The starting design is a 64-residue minibinder, modelled against a recombinase family protein from Eubacteriales.

Target sequence: MEQRRGAWIYCAIDAPDDTHDTLKEQFKQLIDYADQMELEVVGSSSDVGAKPLWERNGFRQFVNQVQKGSVKVLLIMNRNCLSRSSMQLARVQILQESHGVRVYSPMEGEIGFSH

Starting binder: MSEEELLRKFREFARRNGFYSEDGGAFALDPDKPPETRRAFRLLLEVMRRIARGEEDDDAELLN

A model of the two together, with the target as the first chain:
Amino acid sequence: MEQRRGAWIYCAIDAPDDTHDTLKEQFKQLIDYADQMELEVVGSSSDVGAKPLWERNGFRQFVNQVQKGSVKVLLIMNRNCLSRSSMQLARVQILQESHGVRVYSPMEGEIGFSH
Amino acid sequence: MSEEELLRKFREFARRNGFYSEDGGAFALDPDKPPETRRAFRLLLEVMRRIARGEEDDDAELLN
Repeated sequence: MEQRRGAWIYCAIDAPDDTHDTLKEQFKQLIDYADQMELEVVGSSSDVGAKPLWERNGFRQFVNQVQKGSVKVLLIMNRNCLSRSSMQLARVQILQESHGVRVYSPMEGEIGFSH
Repeated sequence: MSEEELLRKFREFARRNGFYSEDGGAFALDPDKPPETRRAFRLLLEVMRRIARGEEDDDAELLN
């Protein structure tokens, strides 16, 4: 049995560009968090702008790797990196349940979509 | 080494090992890669971490 779960680092901001290196700062914090949790980081992607999740190139790469079975943990800075749309979050919940993917944040701990 | 040269070597290293996804702008380790490729991916991540921290002179040590 694999001792370390495969983790994906996903960095995102609502702004149309990253003029303040916010994505870089997110990556720095998330890679350190993955080490603290003893996770094996197997990928990373980023997005800018407030597009629906499945329209974001970086988020779709995460989904692709989940479907390949290499990713069991998603690391994000906070819930706002995903979506405020209940429909989009319900799709995330389905992905989570279908593939056994758990979501963690250094600011919020494990992020749940049940209830 | 200049930051531009570091980034070029970083991208070449990532492409040579099959880590870079041009379609999605992502870095990924596919599950069918051999163990030495997994170790190479950890090197890539450490370089990314040092770049994020602004540690400009650490590049050659990691990409040897």

The binder's second strand lies along a target strand, where binder F27 and the nearby loop residue L29 form backbone hydrogen bonds with target S44 and V42. Binder A26 rests against target S45 and Q61, and binder A28 against target W8 and Q65. The binder's second helix covers target V41, V42, F27 and I31, with arginines reaching the surrounding acidic residues.

All structures and binding outcomes here are computed, not measured. Each mutant is built from and compared with the best design so far, called the parent.

## Mutant 1: F27Y/R42E

Checked in silico, F27Y/R42E looks like a large downgrade. In the parent, binder F27 bonds to target S44 through its backbone, and binder R42 only grazes target E40. The mutant has no reliable placement. The added hydroxyl or an acid near E40 could be responsible.

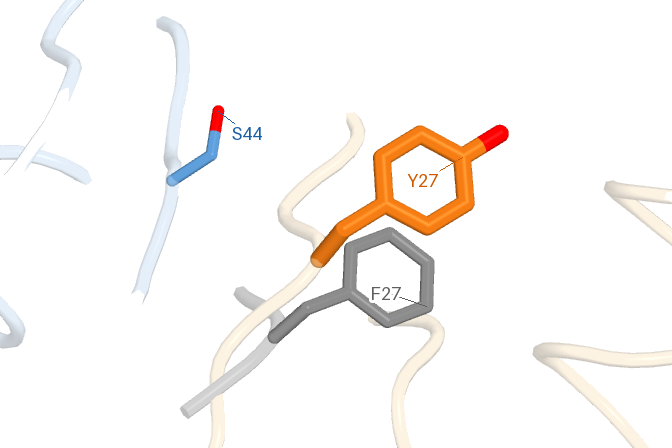
F27Y beside target S44, with the old side chain gray, the new one orange and the target blue. The close-ups each come from a single predicted structure, whose polar contacts are dashed; the text follows the consensus of the predictions, so the two can differ.

## Mutant 2: A26V

A26V is classed by prediction as affinity-reducing. The alanine sits against target S45 and Q61, whereas valine leaves the binding arrangement uncertain. Its branched side chain may need more room than this site offers.

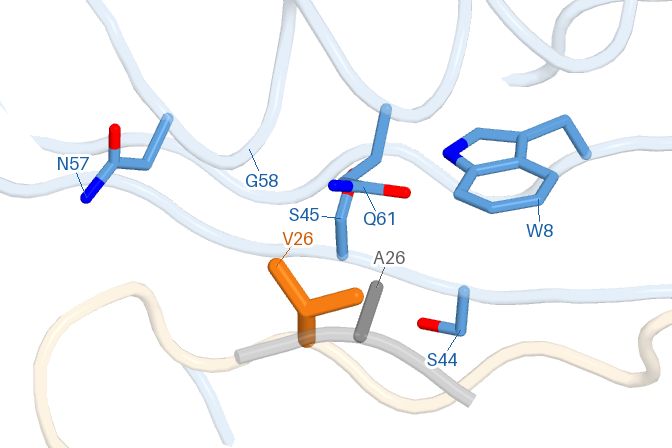
A26V among target W8, S45 and Q61.

## Mutant 3: R49K

In the computational screen, R49K is predicted to leave binding about unchanged. On the second helix, arginine touches target I31 and forms salt bridges with target D32 and D35. Lysine keeps I31 and D35, suggesting that the D32 bridge is dispensable. The starting design remains the parent.

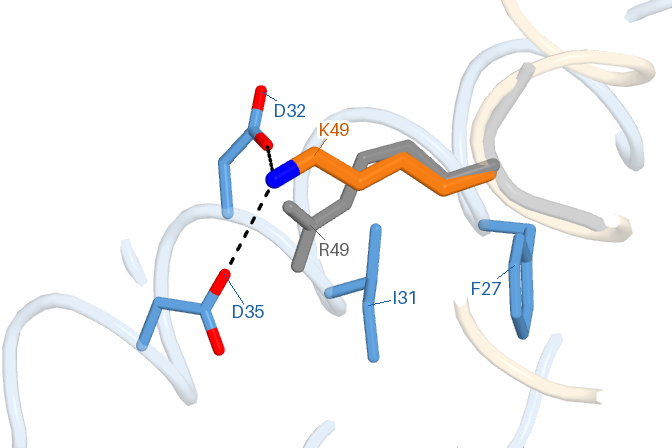
R49K with target I31, D32 and D35.

## Mutant 4: M48Q/R53A

Should M48Q/R53A be adopted, the target is expected to be held more tightly. Both positions lie on the second helix. Glutamine retains methionine's contact with target F27, while alanine still meets target K28 but gives up arginine's salt bridge to target D32. Binder R49 also loses target D35, and binder P31 loses target K68. These losses do not explain the gain, and neither edit can be credited alone. Both are carried forward.

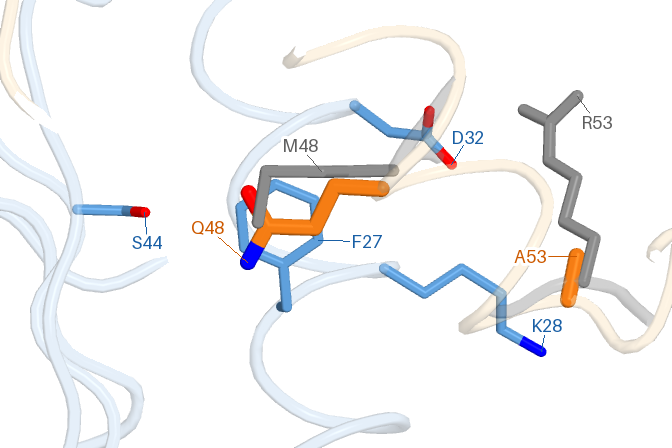
M48Q/R53A with target F27, K28 and D32.

## Mutant 5: A26Y/A53L

Modelled in silico, A26Y/A53L looks much worse. In this parent, binder A26 touches target W8 and Q61, and binder A53 touches target K28. With both enlarged, no dependable complex emerges, plausibly because of crowding at either site.

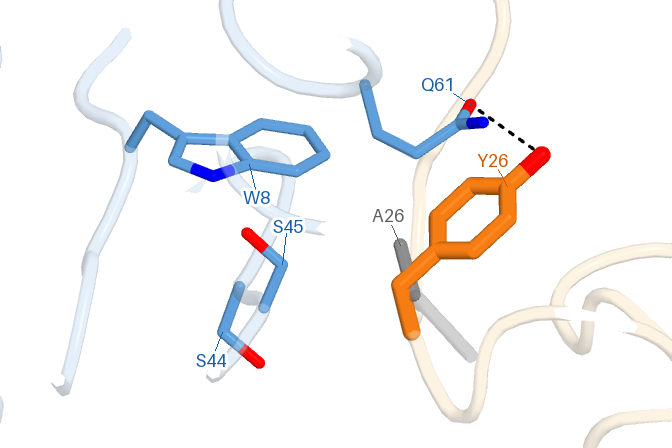
A26Y near target W8, S45 and Q61.

## Mutant 6: A26S/A52I

The predicted class of A26S/A52I is strongly affinity-reducing. Serine brings a hydroxyl to the site beside target W8 and Q61, and isoleucine adds bulk where the second helix meets target K24. The binder can no longer be placed with confidence, and either edit could be the cause.

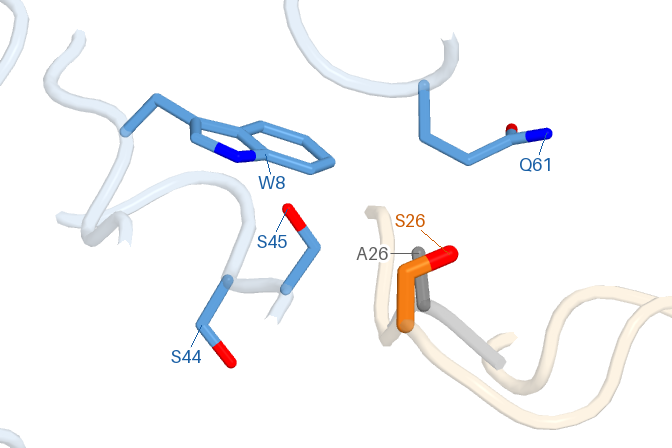
A26S near target W8, S45 and Q61.

## Mutant 7: L45W

The screen predicts that L45W greatly weakens binding. Leucine on the second helix lies against target V41, and tryptophan yields no convincing fit. Both are hydrophobic, so the size and shape of the indole ring are the likely problem.

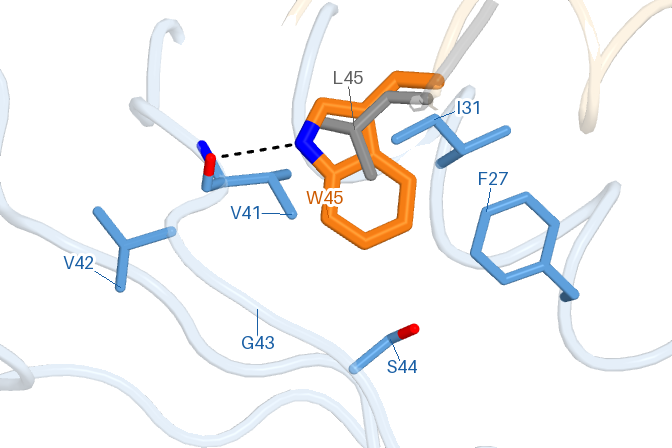
L45W among target F27, I31 and V41.

## Mutant 8: R38H

With R38H, the target is expected to be held about equally tightly. The salt bridge from the second helix to target E40 becomes a hydrogen bond, and binder D30 loses its bridge to target K68. Neither charge pair seems essential. The parent stays.

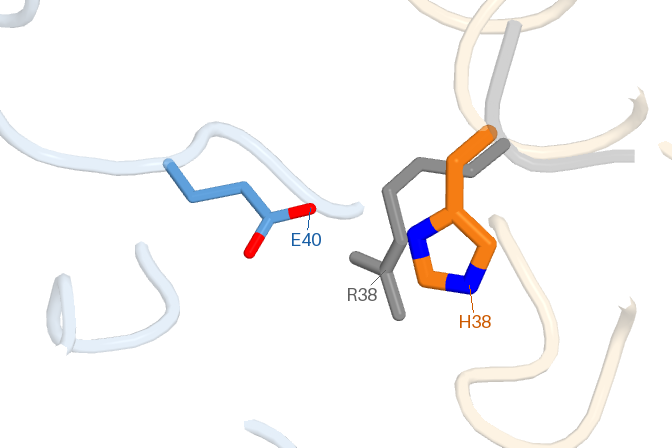
R38H beside target E40.

## Mutant 9: F41Y/I51E

In silico, F41Y/I51E appears to be a severe downgrade. On the second helix, F41 covers target V42 and G43, while I51 just brushes target K24. The mutant finds no well-defined position. Burying a hydroxyl against a nonpolar surface may be costly, but the new glutamate could also contribute.

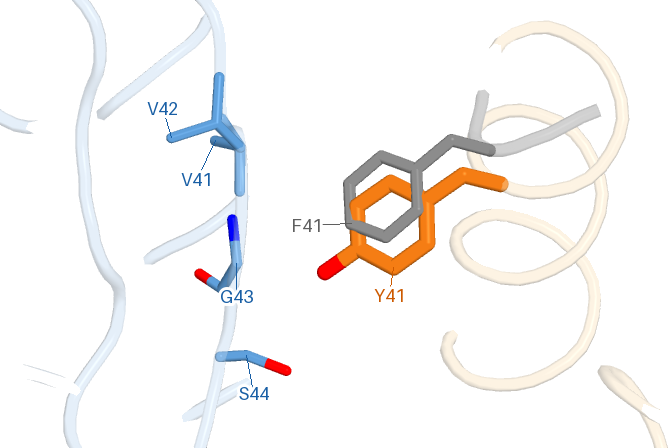
F41Y laid onto the parent's pose, with target V41, V42, G43 and S44.

## Mutant 10: Y20S

Y20S is computed to be affinity-enhancing. Neither side chain at this first-strand position makes lasting contact with the target. Elsewhere, binder P31 regains target K68, and binder S21 loses a hydrogen bond to target Q61. The benefit may be indirect, perhaps arising from how the binder's strands settle. Y20S joins the parent.

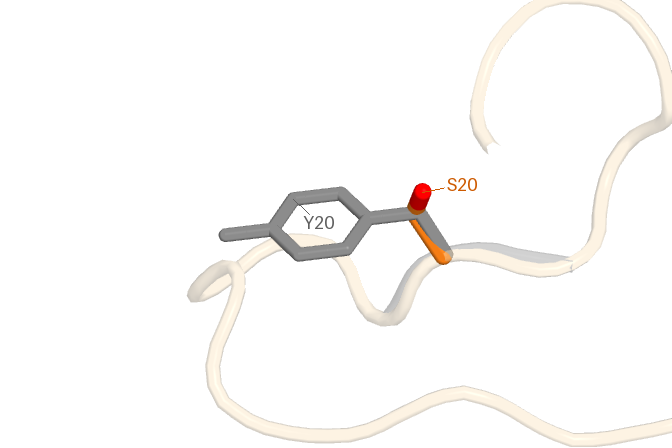
Y20S, with no target residue close enough to draw.

## Mutant 11: S2T/E22D

Screening predicts essentially unchanged binding for S2T/E22D. These conservative edits, at the amino terminus and in the first strand, have no persistent target contact before or after. Neither is kept.

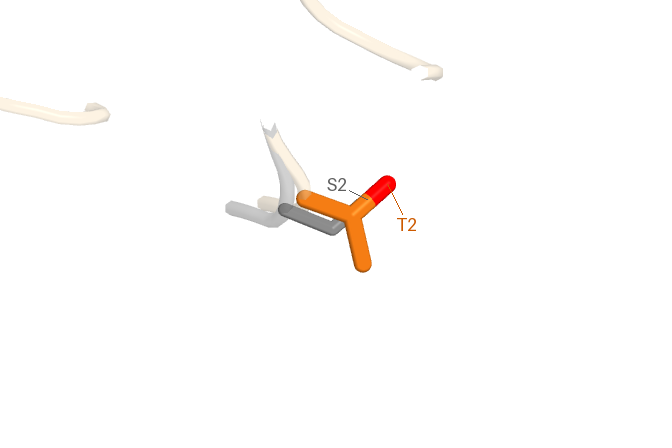
S2T, with no target residue in drawing range.

## Mutant 12: E4A/E22D

Should E4A/E22D be adopted, the predicted grip stays much the same. Position 4 in the first helix, like position 22, engages the target steadily in neither form, which probably explains the indifference. The parent is unchanged.

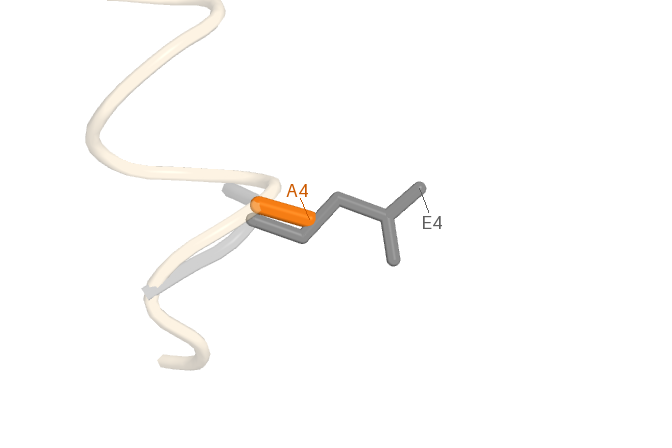
E4A, with no target residue near enough to show.

## Mutant 13: E3R/A28V

Checked in silico, E3R/A28V looks like a wash. Arginine removes the first helix's salt bridge to target K24, while valine preserves alanine's packing with target W8 and Q65. Binder S21, D30 and P31 lose contacts with target Q61, Q65 and K68, respectively. Position 28 seems to tolerate a larger nonpolar group, but the pair is not retained.

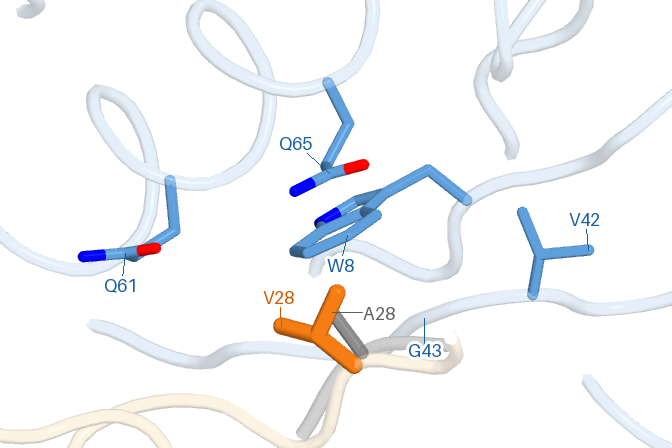
A28V among target W8, V42 and Q65.

## Mutant 14: A26E

A26E falls, by prediction, in the strongly affinity-reducing class. Alanine nestles against target W8, S45 and Q61, and glutamate gives no trustworthy complex. As with valine, space is probably limiting, and burying a charge may add to the penalty.

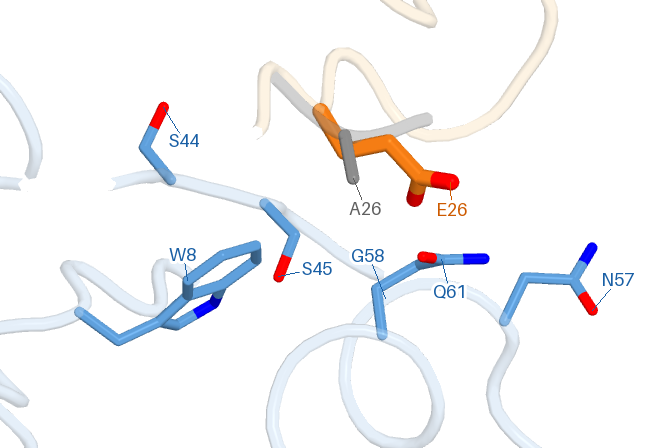
A26E among target W8, S45 and Q61.

## Mutant 15: D23Y/A28K

In the screen, D23Y/A28K is predicted to weaken binding sharply. Binder loop residue D23 touches target N57, and binder A28 meets target W8 and Q65. The mutant's docking is unresolved. Lysine's charge may suit this site poorly, although tyrosine could equally disturb the loop.

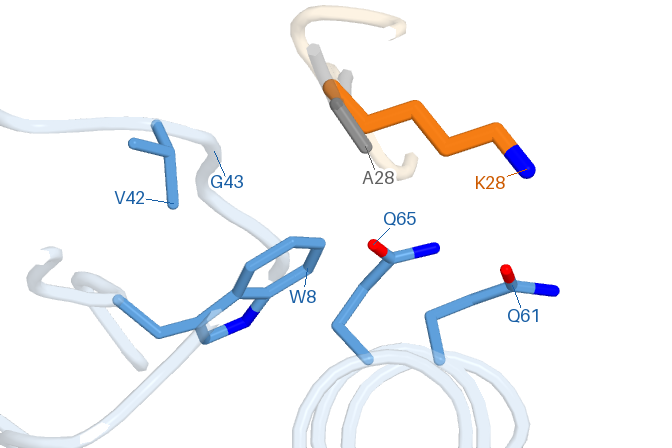
A28K among target W8, V42 and Q65.

## Mutant 16: A60V

With A60V, the modelled hold on the target is about as tight as before. Neither residue at this third-helix position makes a stable target contact, and the edit is set aside.

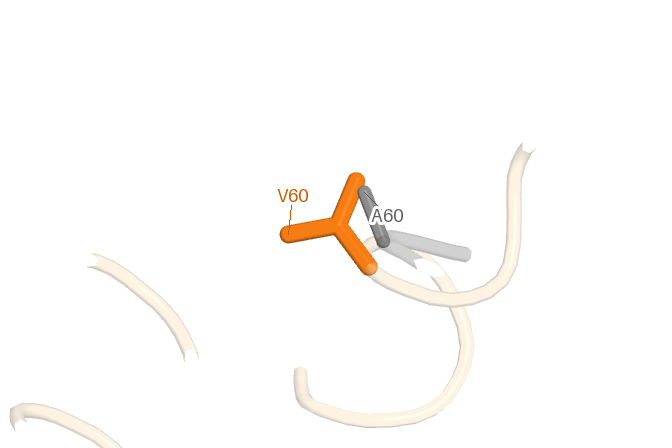
A60V, with no target residue close enough to draw.

## Mutant 17: A28F/P31S

Examined in silico, A28F/P31S looks like an upgrade. Phenylalanine keeps alanine's partners, target W8 and Q65, and may offer them a broader packing surface. Serine gives up the loop proline's contacts with target K68 and S70.

The surroundings also shift. Binder G24 gains a backbone hydrogen bond to target S46, binder L45 reaches target F27, and binder E22 replaces S21 against target Q61. Binder A26 loses target S45, and binder D30 loses its hydrogen bond to target Q65. This mutant alone cannot separate the two edits, and both enter the parent.

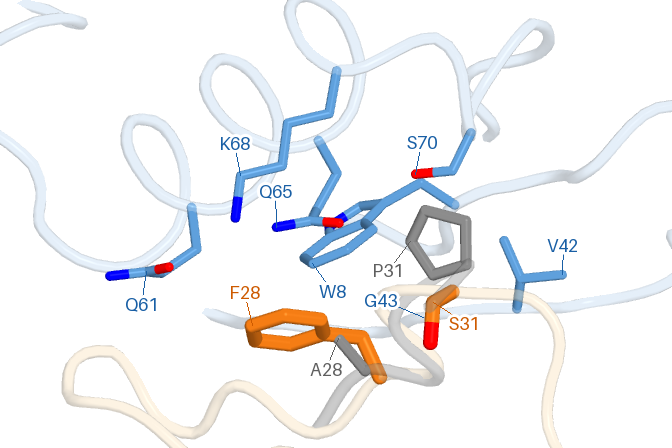
A28F/P31S with target W8, Q65, K68 and S70.

## Mutant 18: S31P/D59A

S31P/D59A is computed to be roughly affinity-neutral. Proline recovers target K68 and S70, and several neighbouring contacts revert, with binder G24 losing its bond to target S46. Position 59 in the third helix remains outside the interface. Since restoring proline changes little, binder F28 probably accounts for the previous gain, though D59A clouds the comparison. The parent stands.

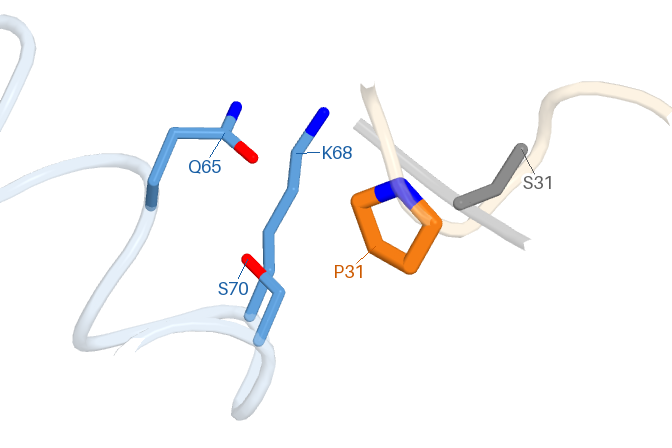
S31P with target Q65, K68 and S70.

## Mutant 19: E61A

The screen predicts little change in binding for E61A. This third-helix position has no consistent target partner with either side chain, and the edit is not kept.

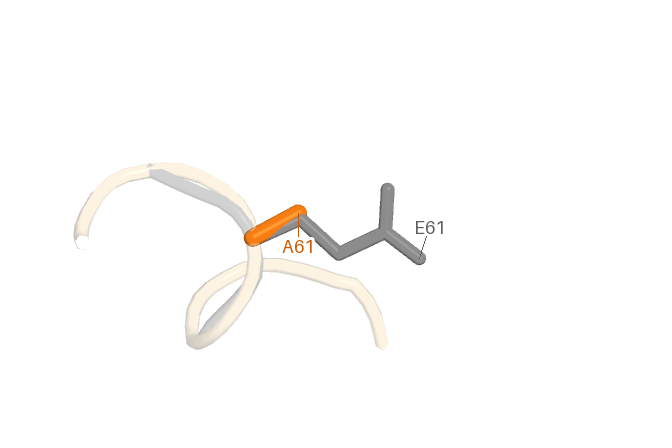
E61A, with no target residue near enough to show.

## What the target favors

The best design carries Y20S/A28F/P31S/M48Q/R53A. Its interface is confidently modelled, and its predicted binding is far better than that of the starting design.

Final binder: MSEEELLRKFREFARRNGFSSEDGGAFFLDSDKPPETRRAFRLLLEVQRRIAAGEEDDDAELLN

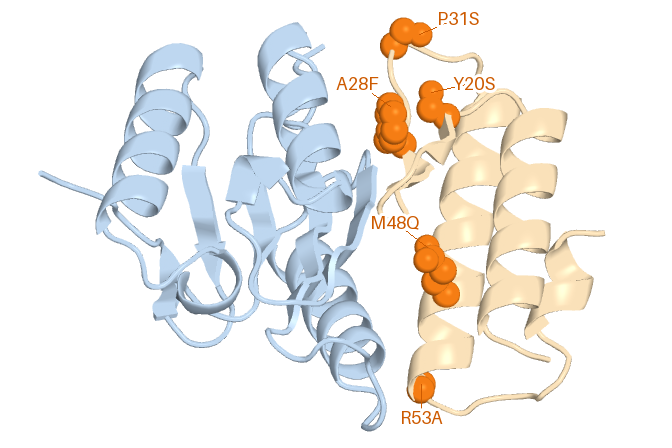
The final complex, with the target pale blue, the binder pale orange and side chains that differ from the start as orange spheres.

The predictions favor backbone pairing of binder G24, F27 and L29 with target S46, S44 and V42. Along this stretch, binder position 26 does best as alanine beside target Q61, since every mutant replacing it fares worse. Binder position 28 accepts more nonpolar bulk, apparently preferring phenylalanine against target W8 and Q65. Away from the interface, serine is favored over tyrosine at binder position 20.

On the second helix, the predictions favor keeping binder F41 over target V42 and binder L45 against target F27, I31 and V41, with glutamine 48 and alanine 53 as a pair. The flanking charges are more forgiving, as binder position 38 accepts histidine and 49 accepts lysine. The clearest things to avoid are bulk or charge at binder position 26 and tryptophan at 45. Tyrosine at 27 or 41 and lysine at 28 are also suspect, though each is seen only alongside another edit.